Mutating a nanobody against a CI repressor domain protein

The target was a bacteriophage CI repressor helix-turn-helix domain-containing protein from Parapedobacter.

Target sequence, possibly a single domain: MQNDKGVEINQRFFYALDKLVSEGSLKSARAFCMENDYLVTNLSRLRKEPSREFPLHLLEALVKDYGVSGDWLLTGKGHIIKKSLYM

Starting nanobody, numbered sequentially like the target: EVQLVESGGGLVQAGDSLRLSCTASGRTDNTYYAAWFRQAPGKEREFVSVIRLFSGKTDYADSVRGRFSISADSAKNTVYLQMNSLKPEDTAVYYCAVTTIGEKAYARIPGSYQHWGQGTQVTVSS

This is the structural model for those sequences.
């Protein structure tokens, strides 16, 4: 079980994922799961139960692959999307 | 609007090297991949190389792996293709392209790319 700070990180994860889908960067949360060898049903459970232990590799995928700011994800401060290496 | 300008093409001999450049200008938000494609006369456009712009991870067509290297310089908004050990079959018009689609499954697919340069000719003679 995660404490209140872990719950907040979980919630920011889903906010960012939903933003990427709404912007068309990802077709769906299912597409994200397929890229990361994660079951869609497990992701749905994490959304419904934000106190569950969150898989660290999903956080890393948002940061590394989709440019979500690690500082924002962990603390809520700053811009949600960091500048890419090119453009 | 994103504009891409390729440069560095030319006529070279087999075994030579060339470096292609692709400089971007304009709005660049949500660009996930930059890629090189090529098209020889009478053939379909084919994938050459790609870089994922947030991670720096690269990928290559089998025909160029080990000979070509893609890189990016964010300070100059430029993507490069270093082409070593060139062969006559590398003769083509080379295009750079970028996409706002972040799904990894589409990285090699020309139809997933929204912005294209005009192309630069590379001719390799024996």
């Amino acid at each position: 079980m995660q404490n209140d700070k872990g719950v907040e990180i979980n919630q920011r994860f889903f906010y960012a994922l939903d933003k990427l889908v709404s912007e068309g960067s990802l077709k769906s949360a299912r597409a994200f799961c397929m890229e990361n060898d994660y079951l869609v049903t497990n992701l749905s459970r994490l959304r419904k139960e934000p106190s569950r232990e969150f898989p660290l590799h999903l956080l890393e995928a948002l940061v590394k692959d989709y440019g979500v700011s690690g500082d924002w994800l962990l603390t809520g401060k700053g811009h949600i999307i960091k500048k890419s290496l090119y453009m | 609007e994103v504009q891409l300008v390729e440069s560095g093409g030319g006529l070279v001999q087999a075994g030579d090297s060339l470096r292609l450049s692709c400089t971007a200008s304009g709005r660049t938000d949500n660009t996930y991949y930059a890629a090189w494609f090529r098209q020889a006369p009478g053939k379909e456009r084919e994938f050459v190389s790609v870089i994922r712009l947030f991670s720096g991870k690269t990928d290559y067509a089998d025909s160029v792996r080990g000979r070509f290297s893609i890189s990016a310089d964010s300070a100059k908004n430029t993507v490069y293709l270093q082409m070593n050990s060139l062969k006559p079959e590398d003769t083509a018009v080379y295009y750079c392209a970028v996409t706002t689609i972040g799904e990894k499954a589409y990285a090699r697919i020309p139809g997933s790319y929204q912005h294209w340069g005009q192309g630069t000719q590379v001719t390799v003679s024996s």

All structures and effects on binding described here were computed, and none was measured.

The first mutant changed lysine 104 to tyrosine in CDR3 and was expected to reduce affinity relative to the reference, the best design so far, which at this point was the starting nanobody. Lys104 had packed against the target's Glu35 and Asp65 and formed a salt bridge with Asp65. Tyrosine kept only a backbone hydrogen bond to Glu35, suggesting that a neutral ring was a poor substitute for a positive charge between these acids.

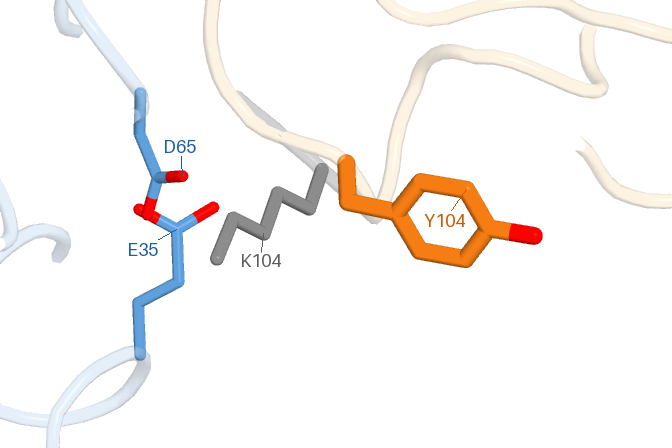
Lysine 104 to tyrosine beside the target's Glu35 and Asp65, with the old side chain gray, the new one orange and target residues blue. In every panel, a dashed line is a polar contact in that particular model; the discussion ignores those that don't recur across predictions.

Changing glycine 102 to arginine, also in CDR3, was expected to reduce affinity greatly. The backbone of Gly102 had hydrogen-bonded to the target's Ser25 and Tyr66, an approach that probably left little room for a side chain. The mutant could not be placed reliably on the target.

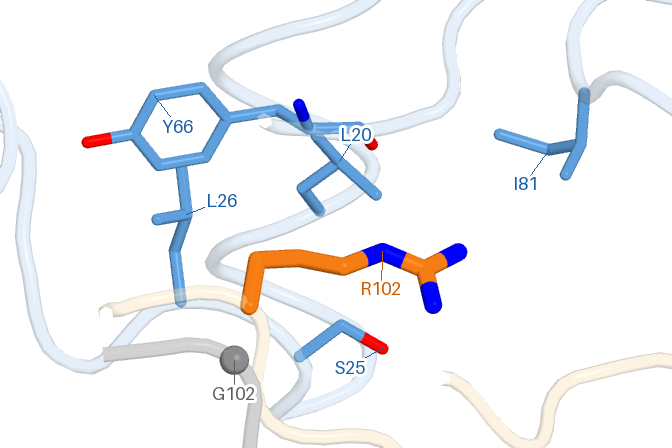
Glycine 102 to arginine, with the target's Ser25, Leu26 and Tyr66.

Threonine 28 to leucine, in CDR1, was expected to leave affinity about the same. Thr28 had packed against the target's terminal Met87 and hydrogen-bonded to its backbone. Leucine preserved only the packing, so the hydrogen bond appeared dispensable. The reference was retained.

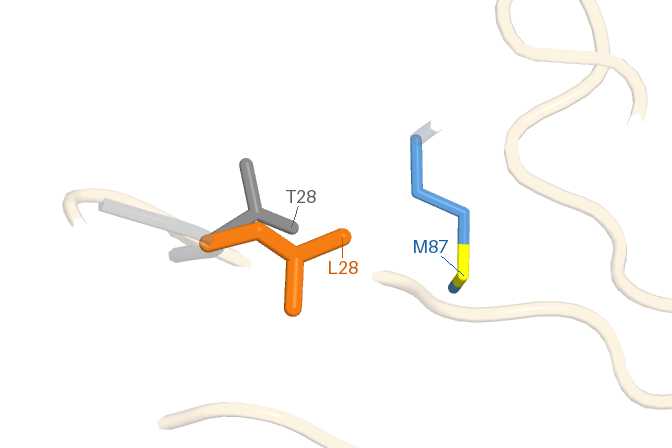
Threonine 28 to leucine, with the target's Met87.

A reduction in affinity was expected from lysine 104 to alanine. The backbone hydrogen bond to the target's Glu35 survived, but the side-chain packing and the salt bridge to Asp65 did not. The nanobody's Arg52 formed salt bridges with both acids, apparently without making up the loss.

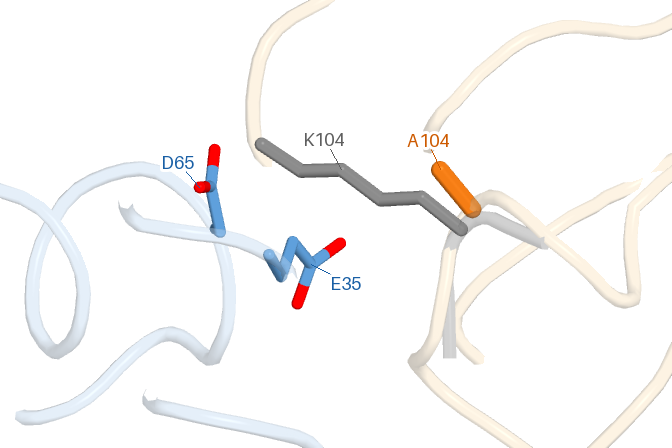
Lysine 104 to alanine, with the target's Glu35 and Asp65.

In CDR2, phenylalanine 54 to arginine was expected to reduce affinity sharply. The ring had rested on the target's Tyr66, Gly67 and Ser84, and no dependable binding arrangement emerged without it. A flexible, positive side chain may have suited this surface poorly, given the target's nearby Lys64 and Lys82.

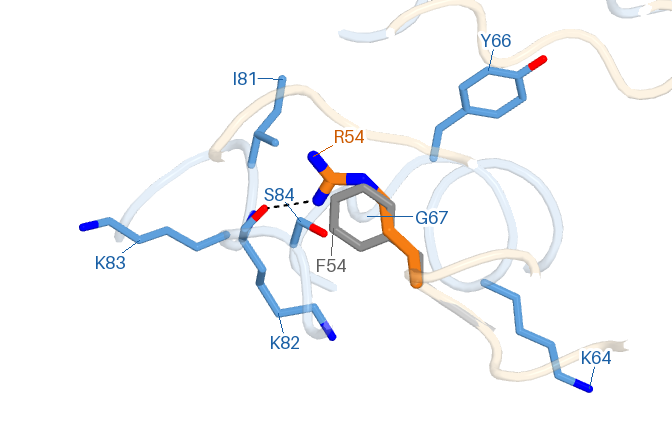
Phenylalanine 54 to arginine, with the target's Lys64, Tyr66, Gly67, Lys82 and Ser84.

Phenylalanine 54 to tyrosine was expected to enhance affinity. The ring still lay against the target's Tyr66, Gly67 and Ser84, and the new residue also hydrogen-bonded to the backbone of Lys82. The benefit probably came from adding a hydroxyl without giving up aromatic packing. This mutant became the reference, and Tyr54 was carried forward.

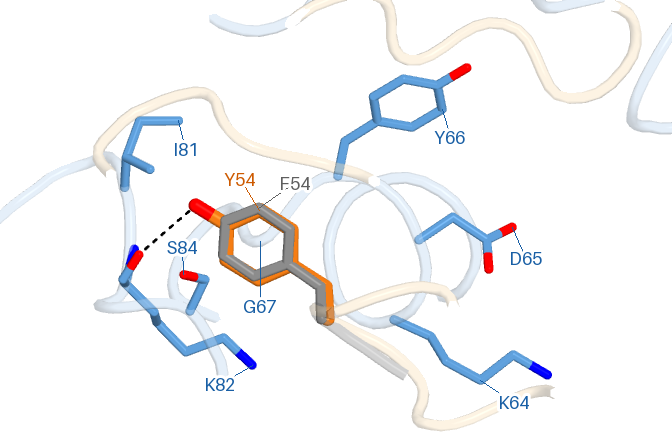
Phenylalanine 54 to tyrosine, with the target's Tyr66, Gly67, Lys82 and Ser84.

Next door in CDR2, leucine 53 to glycine was expected to reduce affinity. Leu53 had packed against the target's Tyr86, whereas glycine made a backbone hydrogen bond with Leu85. Among other shifts, the nanobody's Tyr32 exchanged its hydrogen bond to the target's Ser25 for one to the backbone of Tyr66. Lost hydrophobic bulk and a more flexible loop could both have contributed.

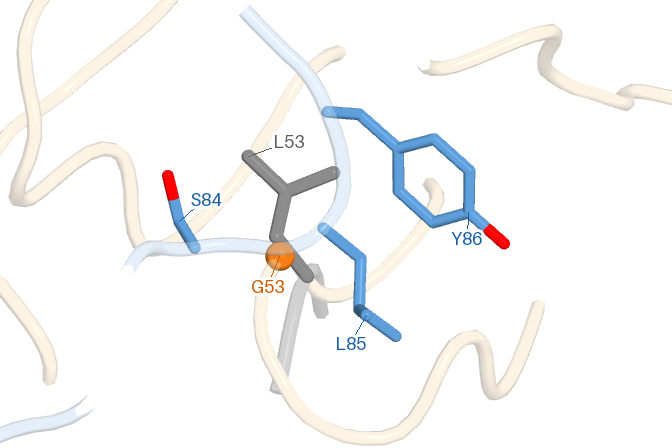
Leucine 53 to glycine, with the target's Ser84, Leu85 and Tyr86.

Tyrosine 32 to threonine, in CDR1, was expected to reduce affinity substantially. Tyr32 had hydrogen-bonded to the target's Ser25 and packed against both Ser25 and Tyr66. Threonine also has a hydroxyl but was probably too short to do the same work, and the mutant's position on the target was uncertain.

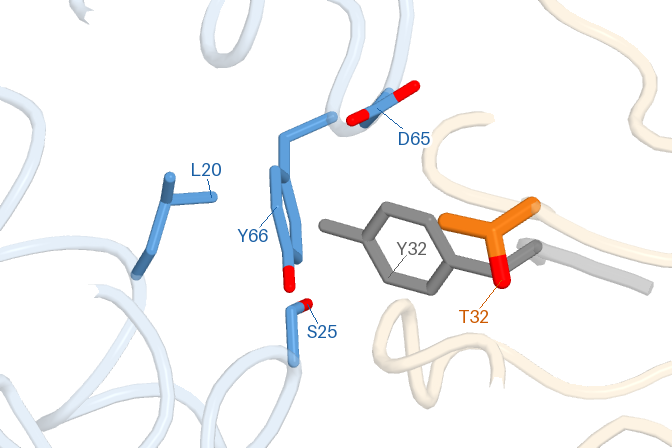
Tyrosine 32 to threonine, with the target's Leu20, Ser25 and Tyr66.

With lysine 104 changed to asparagine, a large reduction in affinity was expected. No trustworthy complex was obtained, so the new contacts were unknown. A short, neutral amide could not, however, reproduce the lysine's salt bridge to the target's Asp65.

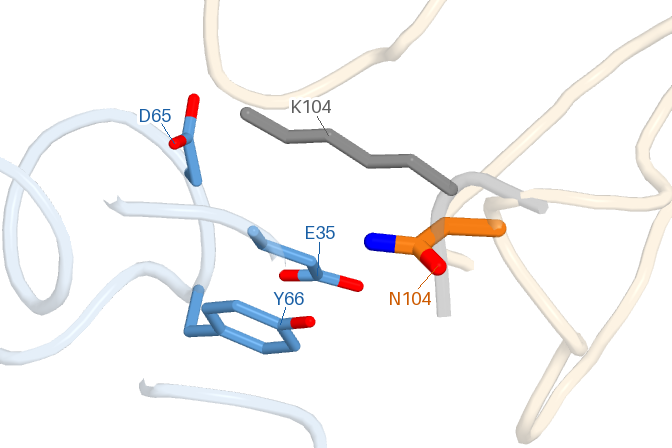
Lysine 104 to asparagine, overlaid on the earlier design's pose, with the target's Glu35, Asp65 and Tyr66.

Tyrosine 54 to lysine was expected to reduce affinity markedly. Lysine lay against the target's Asp65 and Tyr66 but gave up the packing on Gly67 and Ser84 and the hydrogen bond to Lys82. Together with the arginine result, this suggested that the site favored a flat ring over a long, positive chain.

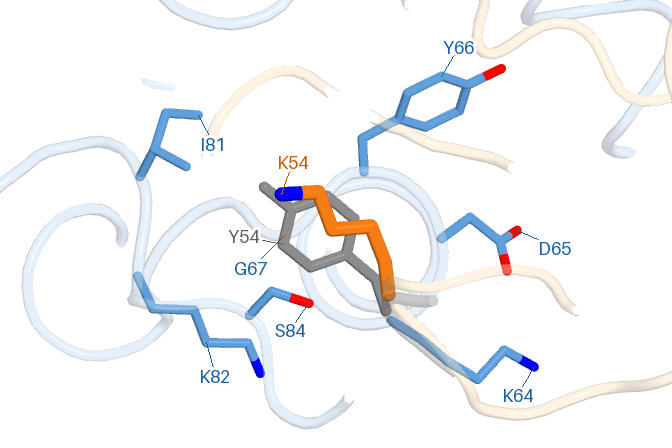
Tyrosine 54 to lysine, with the target's Asp65, Tyr66, Gly67, Lys82 and Ser84.

The mutation of tyrosine 32 to histidine was expected to reduce affinity greatly. Histidine kept the hydrogen bond to the target's Ser25 and the packing on Ser25 and Tyr66, so its own contacts did not explain the result. Elsewhere, the nanobody's Lys104 lost its hold on the target's Asp65, while Arg52 switched from that residue's backbone to a salt bridge with it. The smaller ring may have altered how the loops sat together.

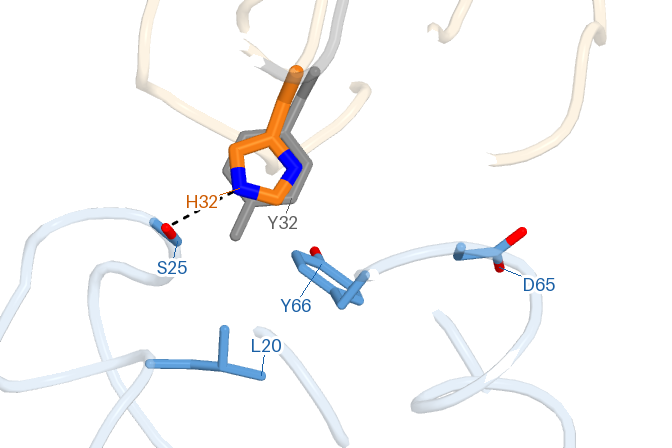
Tyrosine 32 to histidine, with the target's Ser25, Asp65 and Tyr66.

Affinity was expected to be much reduced by glutamate 103 to leucine in CDR3. Glu103 had packed against the target's Leu26 and Lys27, and the mutant had no well-defined placement. Leucine could in principle pack there too, so the glutamate's polar end or its negative charge near Lys27 may have mattered.

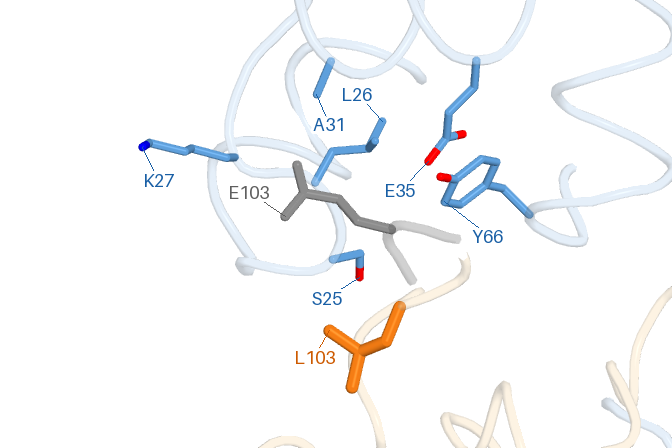
Glutamate 103 to leucine, overlaid on the earlier design's pose, with the target's Leu26, Lys27 and Ala31.

Lysine 104 to serine was expected to reduce affinity steeply. Serine kept the backbone hydrogen bond to the target's Glu35 and added a side-chain bond to it, but lost the packing and the salt bridge with Asp65. As in the alanine mutant, the nanobody's Arg52 paired with both acids and left the Asp65 backbone. Every replacement at position 104 had removed the positive charge, the likeliest shared cause of the predicted losses.

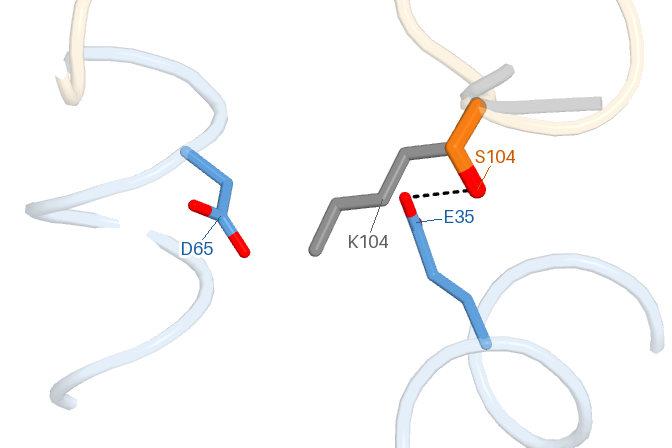
Lysine 104 to serine, with the target's Glu35 and Asp65.

In CDR1, alanine 34 to valine was expected to enhance affinity. Ala34 had no consistent target contact in the reference, whereas valine packed against the target's Tyr86. The nanobody's Leu53 left that ring, but its framework residues Cys22 and Asn77 gained hydrogen bonds to Tyr86, and its Thr31 gained one to Ser84. The larger hydrophobic side chain probably helped seat the target's C-terminal tail. This mutant, carrying Tyr54 and Val34, became the reference.

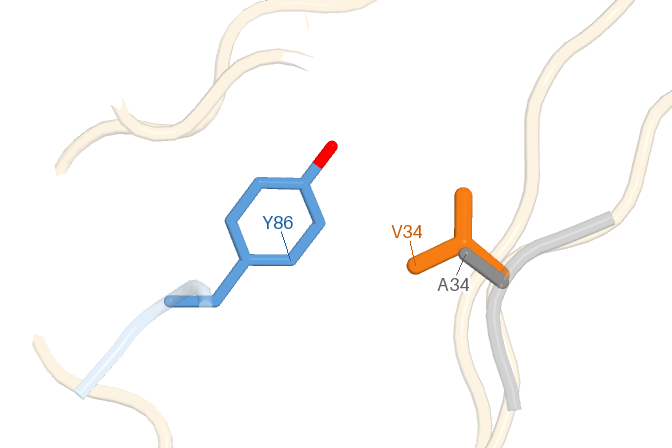
Alanine 34 to valine, with the target's Tyr86.

Little change in affinity was expected from aspartate 29 to glutamate in CDR1. Both side chains only grazed the target's Met87, so lengthening the acid at this peripheral position presumably offered little. The mutation was not kept.

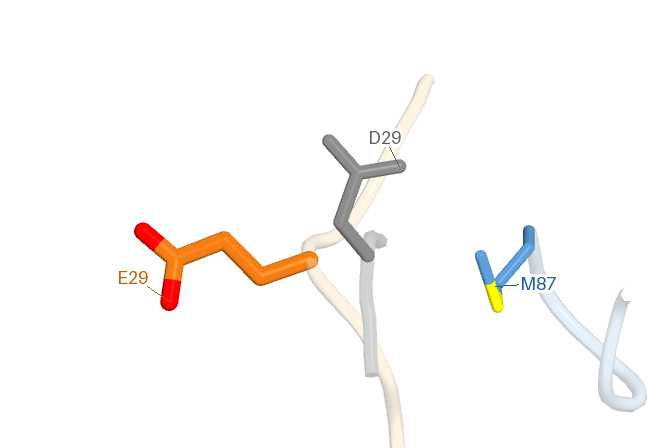
Aspartate 29 to glutamate, with the target's Met87.

Glycine 102 to arginine, now made in the reference with Tyr54 and Val34, was expected to reduce affinity severely. Once again no reliable complex emerged. The changes elsewhere had apparently not made room for arginine where the nanobody's backbone met the target's Ser25 and Tyr66.

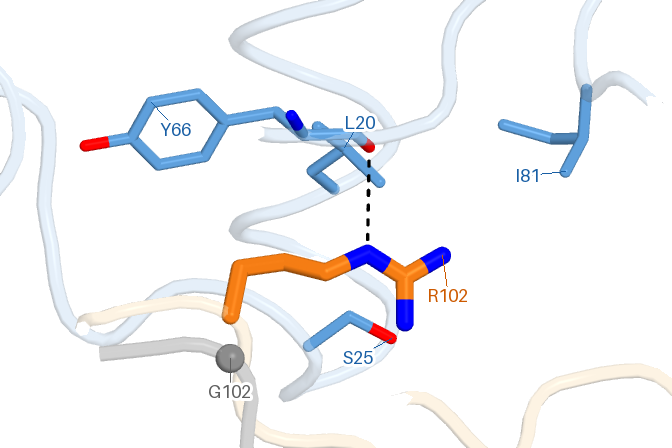
Glycine 102 to arginine, with the target's Leu20, Ser25 and Tyr66.

For tyrosine 32 to valine, the expectation was a large reduction in affinity. Valine had neither a polar group for the target's Ser25 nor a ring to lay against Tyr66, and the mutant could not be positioned with confidence. With threonine and histidine also faring badly, the site seemed to need tyrosine's full reach.

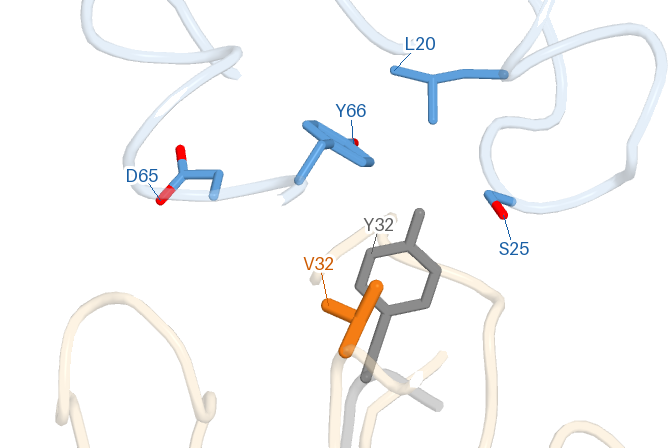
Tyrosine 32 to valine, with the target's Leu20, Ser25 and Tyr66.

Arginine 52 to asparagine, in CDR2, was expected to reduce affinity considerably. Arg52 had packed against the target's Asp65 and hydrogen-bonded to its backbone. Asparagine, probably too short, only brushed Lys64, Asp65 and Leu85. Although some contacts formed elsewhere, the nanobody's Thr31, Tyr32 and Tyr54 lost their hydrogen bonds to the target's Ser84, Ser25 and Lys82, respectively.

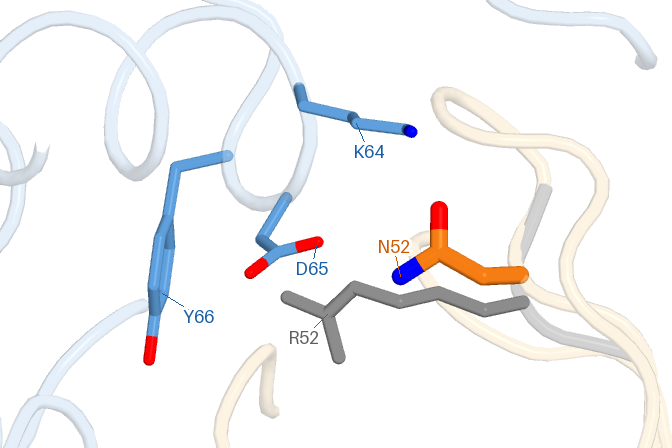
Arginine 52 to asparagine, with the target's Lys64, Asp65 and Tyr66.

Arginine 52 to phenylalanine was expected to reduce affinity greatly. The ring made only glancing contact with the target's Leu85 and no longer engaged Asp65, while the nanobody's Thr31, Asn77 and Gly102 each lost a hydrogen bond to the target. Since neither polarity nor bulk alone sufficed, position 52 probably needed both length and a hydrogen-bond donor.

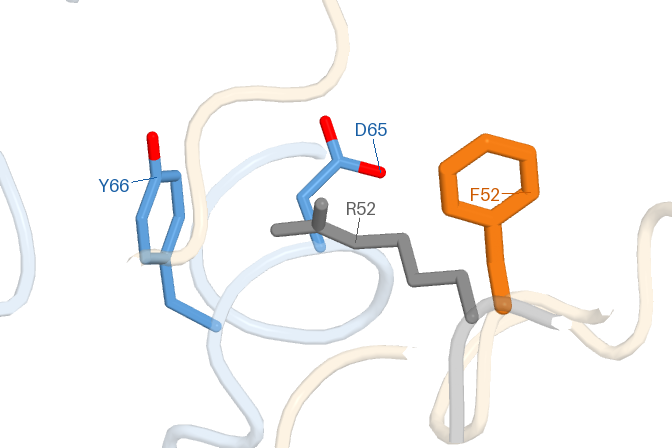
Arginine 52 to phenylalanine, with the target's Asp65 and Tyr66.

The best design overall combined phenylalanine 54 to tyrosine with alanine 34 to valine. These mutations were expected to enhance affinity greatly over the starting nanobody, although the modelled interface was only moderately certain.

Final sequence: EVQLVESGGGLVQAGDSLRLSCTASGRTDNTYYVAWFRQAPGKEREFVSVIRLYSGKTDYADSVRGRFSISADSAKNTVYLQMNSLKPEDTAVYYCAVTTIGEKAYARIPGSYQHWGQGTQVTVSS

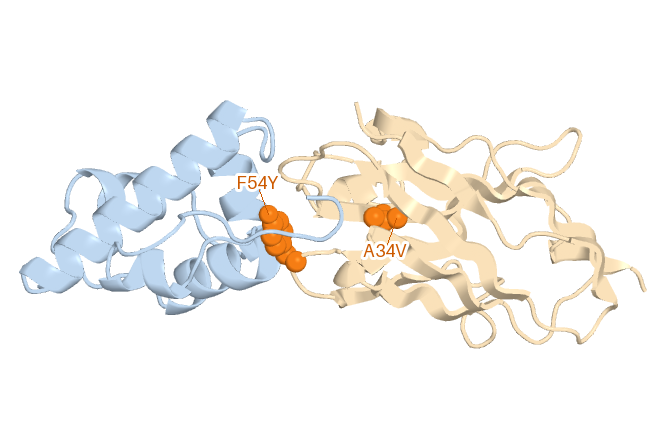
The whole final complex, with the target pale blue, the nanobody pale orange and the side chains that differ from the start shown as orange spheres.

Around the target's Ser25 and Tyr66, the predictions favored a nanobody with tyrosine at position 32 for packing and hydrogen bonding, and glycine at 102 for a close backbone approach. They favored glutamate at 103 beside the target's Leu26 and Lys27. The target's acidic Glu35 and Asp65 were best met by long, positive side chains, with Lys104 supplying a salt bridge and Arg52 reaching the Asp65 backbone.

Toward the target's C-terminus, the predictions favored an aromatic ring at nanobody position 54, preferably tyrosine, which covered the target's Tyr66, Gly67 and Ser84 and bonded to the Lys82 backbone. They also favored hydrophobic side chains along the tail, with the nanobody's Val34 against the target's Tyr86 and its Leu53 against Leu85. Nanobody positions 28 and 29 tolerated the changes tried. The mutations to avoid, according to the predictions, were smaller residues at 32 or 53, a positive charge at 54, neutral residues at 52 or 104, arginine at 102 and leucine at 103.